The target is a phage protein from Cyclobacteriaceae.

Target sequence: MISEKELKELKARLPYGYFKKTIEKSGMSERSVAYFFSGQSYNLDIHAAAIQVADEYEELKAVKLKRKNAVSHG

Starting nanobody (VHH) sequence: QVQLQESGGGLVQPGGSLRLSCIASGRTINTFPLGWFRQVPGKERTFVSGIFSSGGSTYYVNSVKGRFTISRDRAKNTVYLQMNSLKPEDTAVYYCAAQDGSSPKAYWGQGTQVTVSS

Backbone model:
């Protein structure tokens, strides 16, 4: 069971479009994904997919930040 | 109903290896999504690795990629986590999880302690 705190922390890591991305990665219905993110129901496929979406977004942000730092020094 | 039992934890030195097992009884979990989670005292239980229900693809959090391998033996109704190149930060109680797709709740084991320390 995901705690309210854990769910809030996960949601804070997610990009725009996370809902559609989570559907695609989990293979689960739109309703099931909505219930997961509202805390009404737990689903292991959705949980793992949401973490993957968040991890990939954080990696992308890290790559972009390194590129901006390397170009801009002002 | 499904009951999960983890085993295989223990004390190892940094760089060591352990293989965790999670045996399911009551029902087959062959079509269920599967996962390993870990918990350090005073913190939330966190995801480590999983097998998705569709296609059986796997996912690993970045901190364990290349070091941990999740697998299953369908004949034994068992899930494994092979843990290599263990680090002190891998110290935790490890739980396995499985979920019937029609259930709003996952099944969990009672956990097995892994301690990585010199």
């Amino acid at each position: 069971m995901i705690s309210e705190k854990e769910l809030k922390e996960l949601k804070a890591r997610l990009p725009y479009g996370y809902f559609k991305k989570t559907i695609e990665k989990s293979g689960m219905s739109e309703r099931s994904v909505a219930y997961f993110f509202s805390g009404q129901s737990y689903n292991l496929d959705i949980h793992a997919a949401a973490i993957q979406v968040a991890d990939e977004y954080e990696e992308l942000k890290a790559v972009k930040l390194k590129r901006k730092n390397a170009v801009s020094h002002g | 109903q499904v009951q999960l039992q983890e085993s295989g934890g223990g004390l190892v030195q940094p760089g060591g290896s352990l293989r965790l097992s999670c045996i399911a009884s009551g029902r087959t979990i062959n079509t269920f999504p599967l996962g390993w989670f870990r918990q350090v005292p005073g913190k939330e239980r966190t995801f480590v690795s999983g097998i998705f229900s569709s296609g059986g693809s796997t996912y690993y959090v970045n901190s364990v990629k290349g070091r941990f391998t999740i697998s299953r033996d369908r004949a034994k109704n068992t899930v494994y986590l092979q843990m290599n190149s263990l680090k002190p930060e891998d110290t935790a109680v490890y739980y396995c999880a499985a979920q019937d797709g029609s259930s709003p709740k996952a099944y969990w084991g009672q956990g097995t302690q892994v301690t990585v320390s010199s």

All structures and binding effects described here are computed, not measured.

## Variant 1: P33Y and Y59V

In the starting binder, Pro33 of CDR1 rests against target Leu44 and Asp45, while Tyr59 of CDR2 contacts target Gln52 and hydrogen-bonds to Asp55. Together, P33Y and Y59V are predicted to be beneficial, and this variant becomes the baseline.

Tyr33 keeps the proline's contacts and also reaches target Ala48. Val59 touches only target Gln52, and binder Asn62 now hydrogen-bonds to target Asp55, while CDR3 loses hydrogen bonds to target Tyr42. The gain cannot be assigned to either mutation alone.

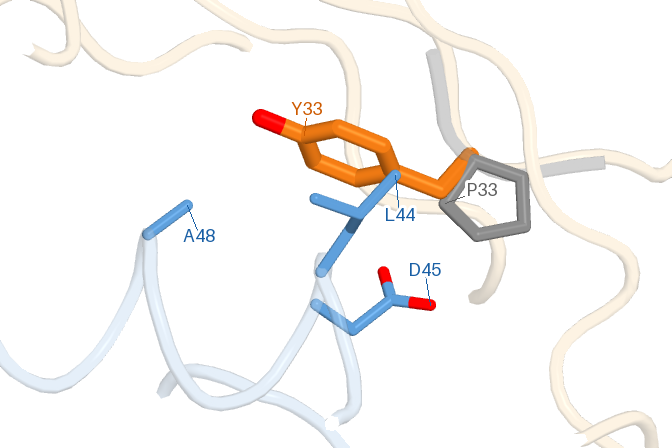
P33Y, with the old side chain in gray, the new one in orange, and target Leu44, Asp45 and Ala48 in blue. Here and below, any dashes link polar atoms that lie close in one sampled model; a bond that most other predictions lack is treated as absent in the text.

## Variant 2: L34A

L34A shortens a CDR1 leucine that has no consistent contact with the target. Predicted binding is much weaker, and the variant cannot be placed reliably on the target. This position usually points into the nanobody core, so alanine may leave a cavity that unsettles the loop.

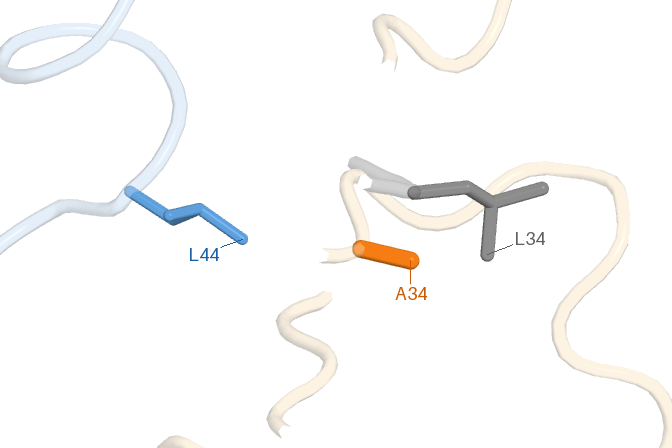
L34A, shown with target Leu44.

## Variant 3: F52R

Binder Phe52, in CDR2, lies against target Ser26, Asp45, Ala48 and Ala49. F52R is predicted to be strongly deleterious.

The arginine forms a salt bridge with target Asp45 and hydrogen bonds to target Gln52 and the Lys25 backbone. However, neighboring binder Ser53 loses its backbone hydrogen bond to Asp45. The new polar contacts may not repay that loss and the cost of burying a charge beside the target's alanines.

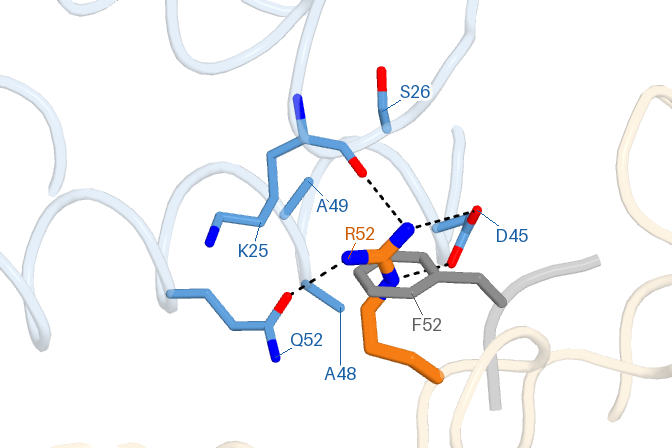
F52R among target Lys25, Ser26, Asp45, Ala48, Ala49 and Gln52.

## Variant 4: Y33D and S53D

Y33D replaces the tyrosine covering target Leu44, Asp45 and Ala48, and S53D replaces the CDR2 serine that hydrogen-bonds to Asp45. The result is a far poorer predicted binder with no dependable binding orientation. Repulsion between the new carboxylates and target Asp45 is a plausible cause, though the share of each mutation is unknown.

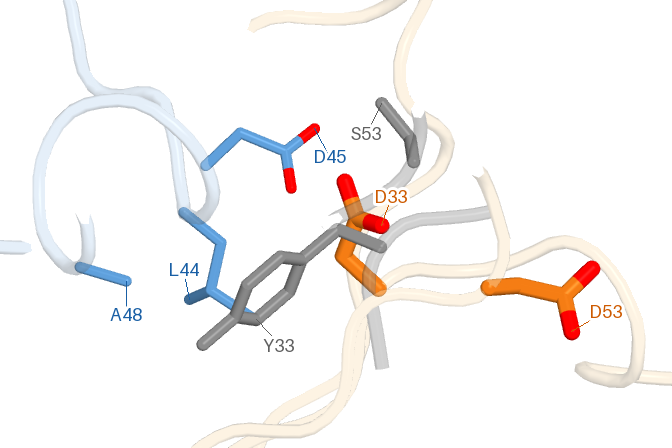
Y33D and S53D with target Leu44, Asp45 and Ala48.

## Variant 5: T58D and G101S

T58D alters a CDR2 residue that grazes target Gln52, and G101S alters a CDR3 residue in marginal contact with target Met28, Asn43 and Asp45. The pair weakens predicted binding sharply, and the modelled complex is uncertain. Such light contacts do not explain the drop; the added charge or the loss of glycine's backbone freedom could contribute.

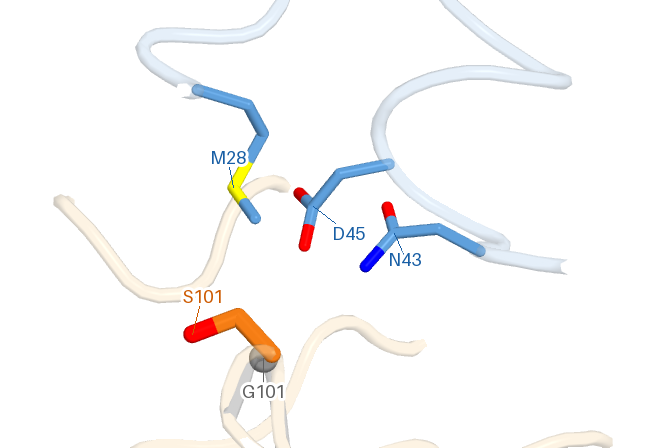
G101S laid onto the baseline's pose, with target Met28, Asn43 and Asp45.

## Variant 6: Y33S

Y33S removes the aromatic ring that spans target Leu44, Asp45 and Ala48. Predicted binding is stronger, and the baseline now carries Ser33 alongside Val59.

Ser33 touches only target Leu44, but the framework gains contacts: binder Phe37 meets target Tyr42, and binder Glu44 and Thr46 meet target Ser3 and Glu6, respectively. The smaller side chain may let the framework face settle more closely against the target.

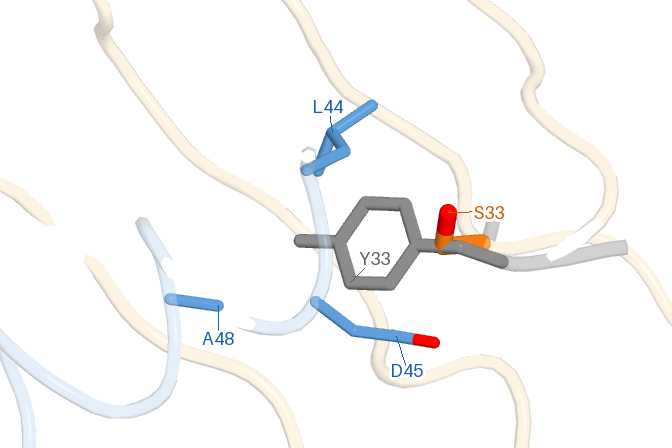
Y33S beside target Leu44, Asp45 and Ala48.

## Variant 7: S33N

S33N puts an amide in place of the serine that touches target Leu44. This mutation is predicted to be highly deleterious. No reliable arrangement of the complex emerges, so contacts cannot show why so modest a change costs so much.

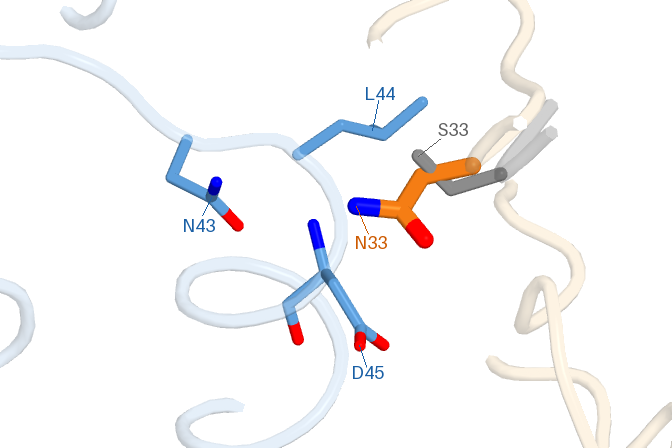
S33N with target Asn43, Leu44 and Asp45.

## Variant 8: A106L

In the current baseline, Ala106 of CDR3 makes no persistent target contact. A106L gives a better predicted binder and is carried forward.

Leu106 reaches target Tyr42. Added hydrophobic contact with that ring probably accounts for the gain, which comes despite the loss of a hydrogen bond from binder Gln99 to the Tyr42 backbone.

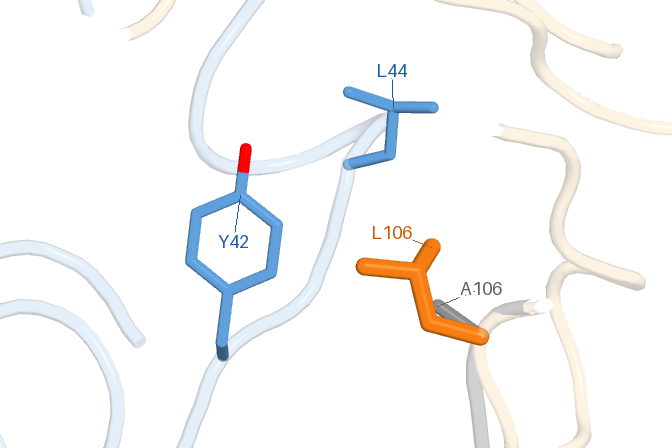
A106L near target Tyr42 and Leu44.

## Variant 9: G35E

G35E adds an acidic side chain at the end of CDR1, where glycine only brushes target Leu44. Predicted binding becomes far weaker.

Glu35 lies against Leu44, while binder Glu44, Thr46 and Phe47 lose contacts with target Ser3 or Glu6. A carboxylate is a poor partner for leucine, and its bulk may also push the framework away from the target.

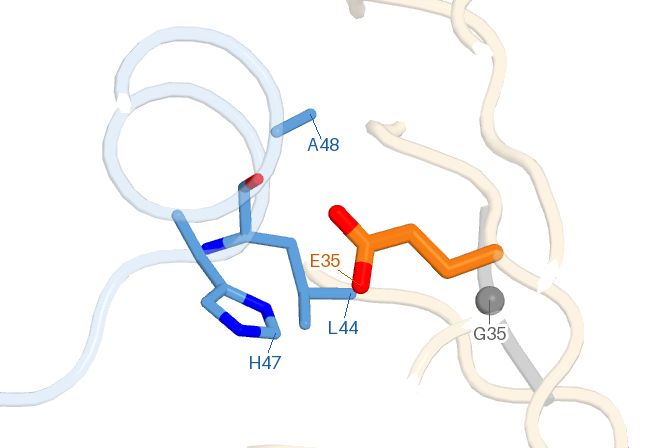
G35E with target Leu44, His47 and Ala48.

## Variant 10: F52I and S57Q

Binder Phe52 now contacts target Ala48, Ala49 and Gln52, and binder Ser57, also in CDR2, just reaches that glutamine. Combining F52I with S57Q is predicted to be deleterious.

Ile52 retains the alanine contacts, and Gln57 hydrogen-bonds to target Gln52. The contacts offer no clear explanation, although a β-branched side chain may fit position 52 less well. Either mutation could be responsible.

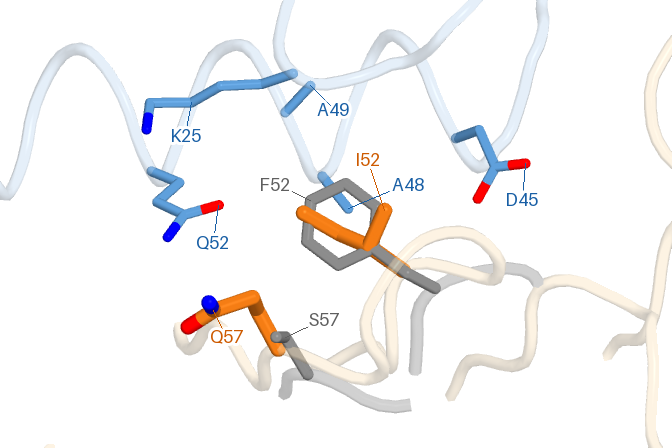
F52I and S57Q with target Lys25, Asp45, Ala48, Ala49 and Gln52.

## Variant 11: F52M and V59F

F52M replaces the ring lying on target Ala48, Ala49 and Gln52, while V59F enlarges the valine that now sits on target Ala48 and Ile51. This variant is a poorer predicted binder than the baseline.

Met52 touches only Ala48, whereas Phe59 keeps the valine's contacts and adds target Gln52. Reduced coverage by position 52 or crowding at position 59 may matter, but the variant does not separate them.

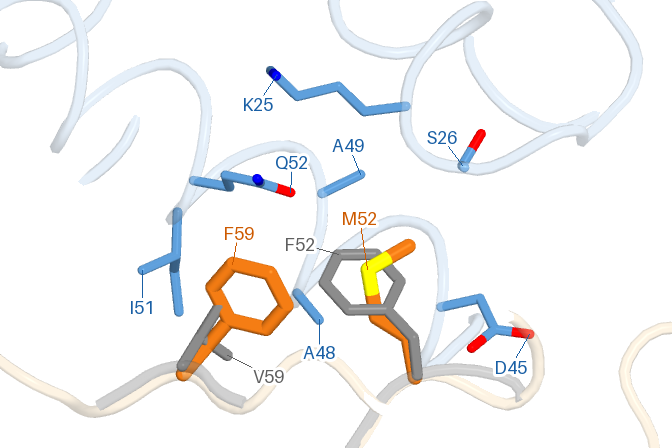
F52M and V59F with target residues including Ala48, Ala49, Ile51 and Gln52.

## Variant 12: F52Q

F52Q sets a polar amide where phenylalanine meets target Ala48, Ala49 and Gln52. The change is predicted to be neutral, and the baseline keeps Phe52.

The binder's new glutamine contacts target Ala48 and hydrogen-bonds to the target Lys25 backbone, and binder Gly101 gains a backbone hydrogen bond to target Asn43. These bonds may offset the lost aromatic contact.

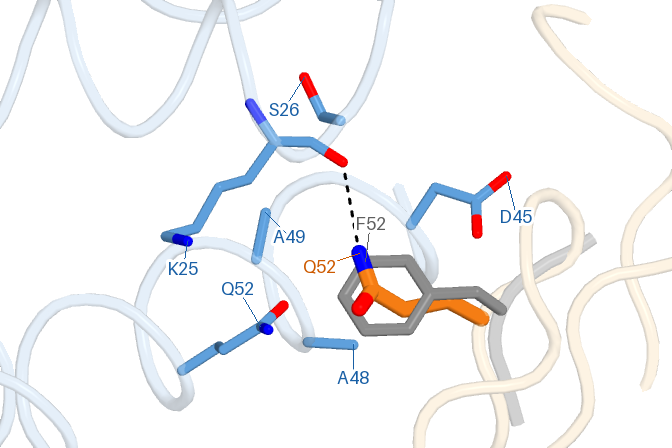
F52Q among target Lys25, Ser26, Asp45, Ala48, Ala49 and Gln52.

## Variant 13: F52L

F52L exchanges the same ring, over target Ala48, Ala49 and Gln52, for an aliphatic side chain. Predicted binding is essentially unchanged, so Phe52 stays.

Leu52 still covers the alanines, and contacts appear elsewhere, including one between binder Leu106 and target Leu44. Taken with F52Q, this suggests that the position does not require an aromatic ring.

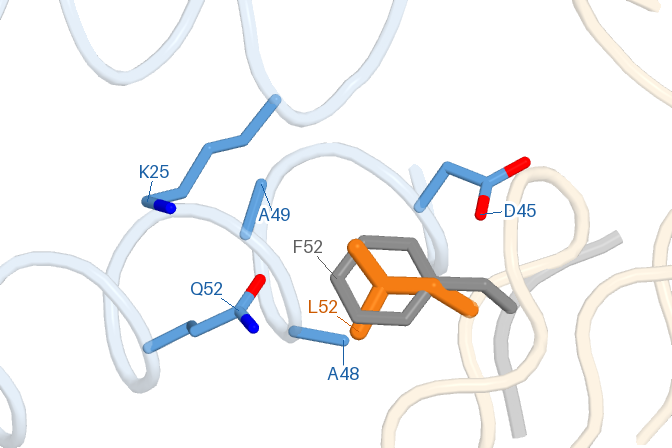
F52L with target Lys25, Asp45, Ala48, Ala49 and Gln52.

## Variant 14: S33I

S33I places a branched hydrophobic residue where serine touches target Leu44. Predicted binding is weaker.

Ile33 contacts both Leu44 and Asp45 of the target, but binder Ser53 no longer hydrogen-bonds to Asp45 through either its backbone or its side chain. Isoleucine probably crowds the aspartate and deprives it of polar partners.

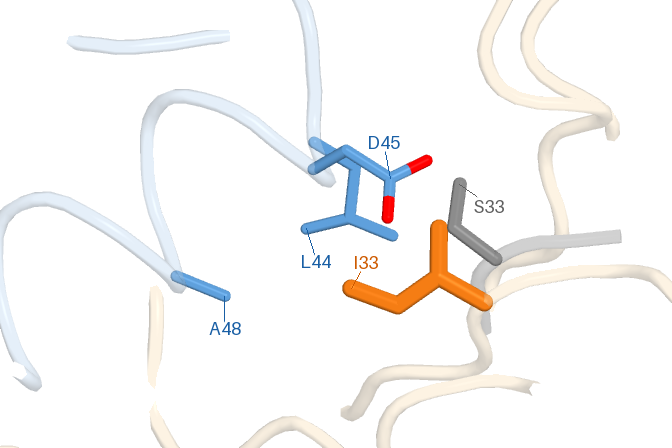
S33I beside target Leu44, Asp45 and Ala48.

## Variant 15: Q99N

Binder Gln99, in CDR3, lies against target Leu44 and hydrogen-bonds to its backbone. Q99N, which shortens the side chain by one methylene, is predicted to be strongly deleterious.

Asn99 makes only glancing contact with target Asp45. Binder Ser33 gains a hydrogen bond to that aspartate, while binder Ser53 loses its backbone bond to it. The shorter amide apparently cannot reach the Leu44 backbone.

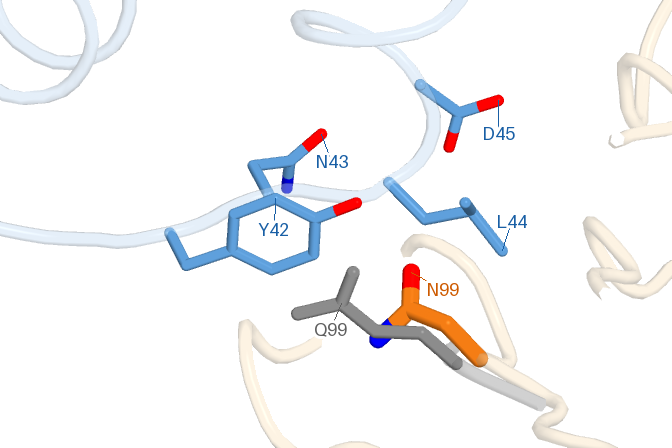
Q99N with target Tyr42, Asn43, Leu44 and Asp45.

## Variant 16: Q99W

Q99W substitutes a large indole for the glutamine bonded to the target Leu44 backbone. The variant is a much poorer predicted binder.

Trp99 rests on target Asn43 and Leu44 without restoring that bond. Backbone hydrogen bonds from binder Phe47 to target Glu6 and from binder Ser53 to target Asp45 also disappear. Extra surface seems unable to replace a well-placed amide.

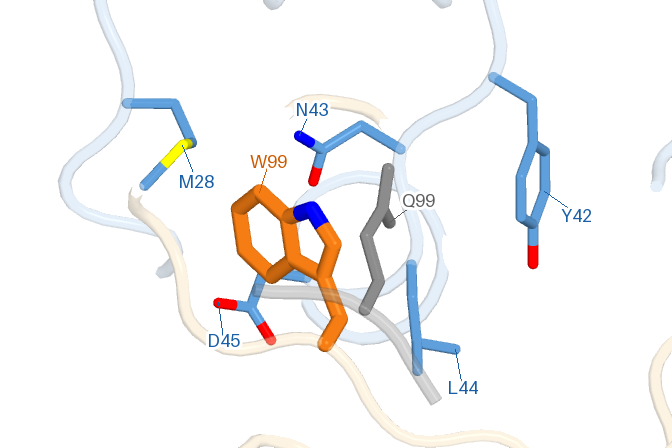
Q99W with target Met28, Tyr42, Asn43, Leu44 and Asp45.

## Variant 17: S33N

Here S33N replaces the serine next to target Leu44 in a baseline that includes Leu106. Predicted binding is again much weaker.

This time the complex can be modelled: Asn33 touches target Leu44 and hydrogen-bonds to Asp45, while binder Ser53 loses its backbone bond to Asp45. Asparagine may compete with CDR2 for the aspartate, trading a favorable bond for a less useful one.

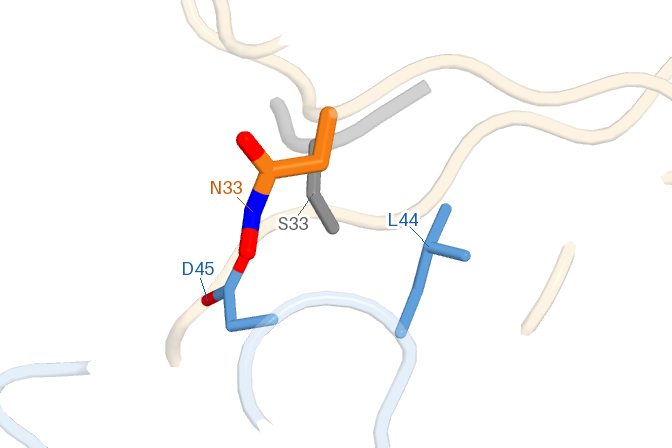
S33N beside target Leu44 and Asp45.

## Variant 18: V59D

V59D introduces a negative charge where valine contacts target Ala48 and Ile51. It is predicted to be highly deleterious.

Asp59 keeps only the Ile51 contact. Binder Phe52 loses target Ala49 and Gln52, and binder Thr46 loses target Glu6. A carboxylate is probably costly to desolvate against this nonpolar stretch of helix, and may shift CDR2 away from it.

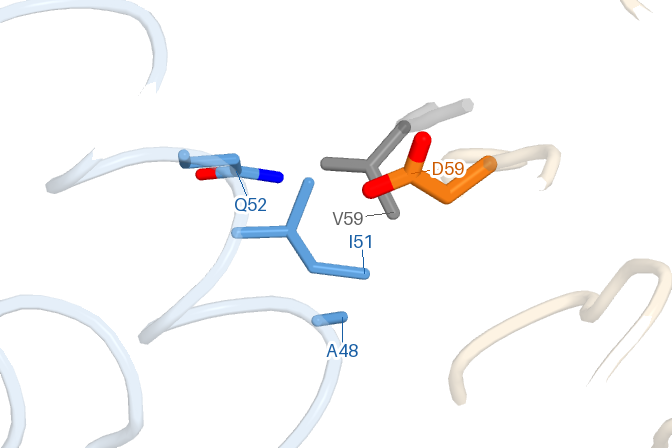
V59D with target Ala48, Ile51 and Gln52.

## Final design and target preferences

The best design is variant 8, which differs from the start by P33S, Y59V and A106L. It is a far better predicted binder than the starting nanobody, and its interface is modelled with confidence.

Final sequence: QVQLQESGGGLVQPGGSLRLSCIASGRTINTFSLGWFRQVPGKERTFVSGIFSSGGSTVYVNSVKGRFTISRDRAKNTVYLQMNSLKPEDTAVYYCAAQDGSSPKLYWGQGTQVTVSS

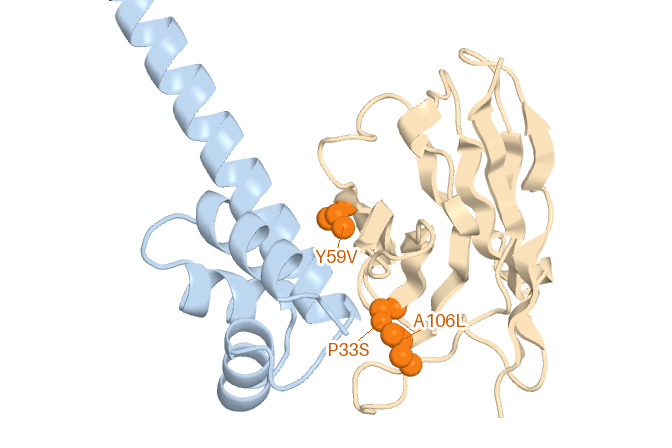
The whole final complex, with the target in pale blue, the binder in pale orange and the side chains that differ from the start as orange spheres.

The predictions favor a binder that surrounds target Leu44 and gives target Asp45 an uncharged hydrogen-bonding partner. Binder Ser33, Phe37, Phe47 and Gln99 all contact the leucine, and binder Ser53 bonds to the aspartate. Position 99 favors glutamine, which reaches the Leu44 backbone where asparagine and tryptophan form no such bond. Position 33 favors serine over tyrosine, isoleucine and asparagine, although size alone does not explain their differing costs.

Around this center, the predictions favor uncharged side chains along the target helix. Binder Val59 suits target Ala48 and Ile51, though its advantage over tyrosine is never isolated, and binder position 52 accepts phenylalanine, leucine or glutamine about equally. Leucine at binder position 106 supplies hydrophobic contact with target Tyr42. The framework, untested by mutation, extends the interface to target Met1, Ser3 and Glu6.

The predictions argue against glutamate at binder position 35, arginine at 52 and aspartate at 59, each of which puts a charge against nonpolar target residues, and against truncating Leu34. They also disfavor new contacts that come at the expense of the Ser53 backbone hydrogen bond to target Asp45, since every variant seen to lose that bond is a poorer predicted binder.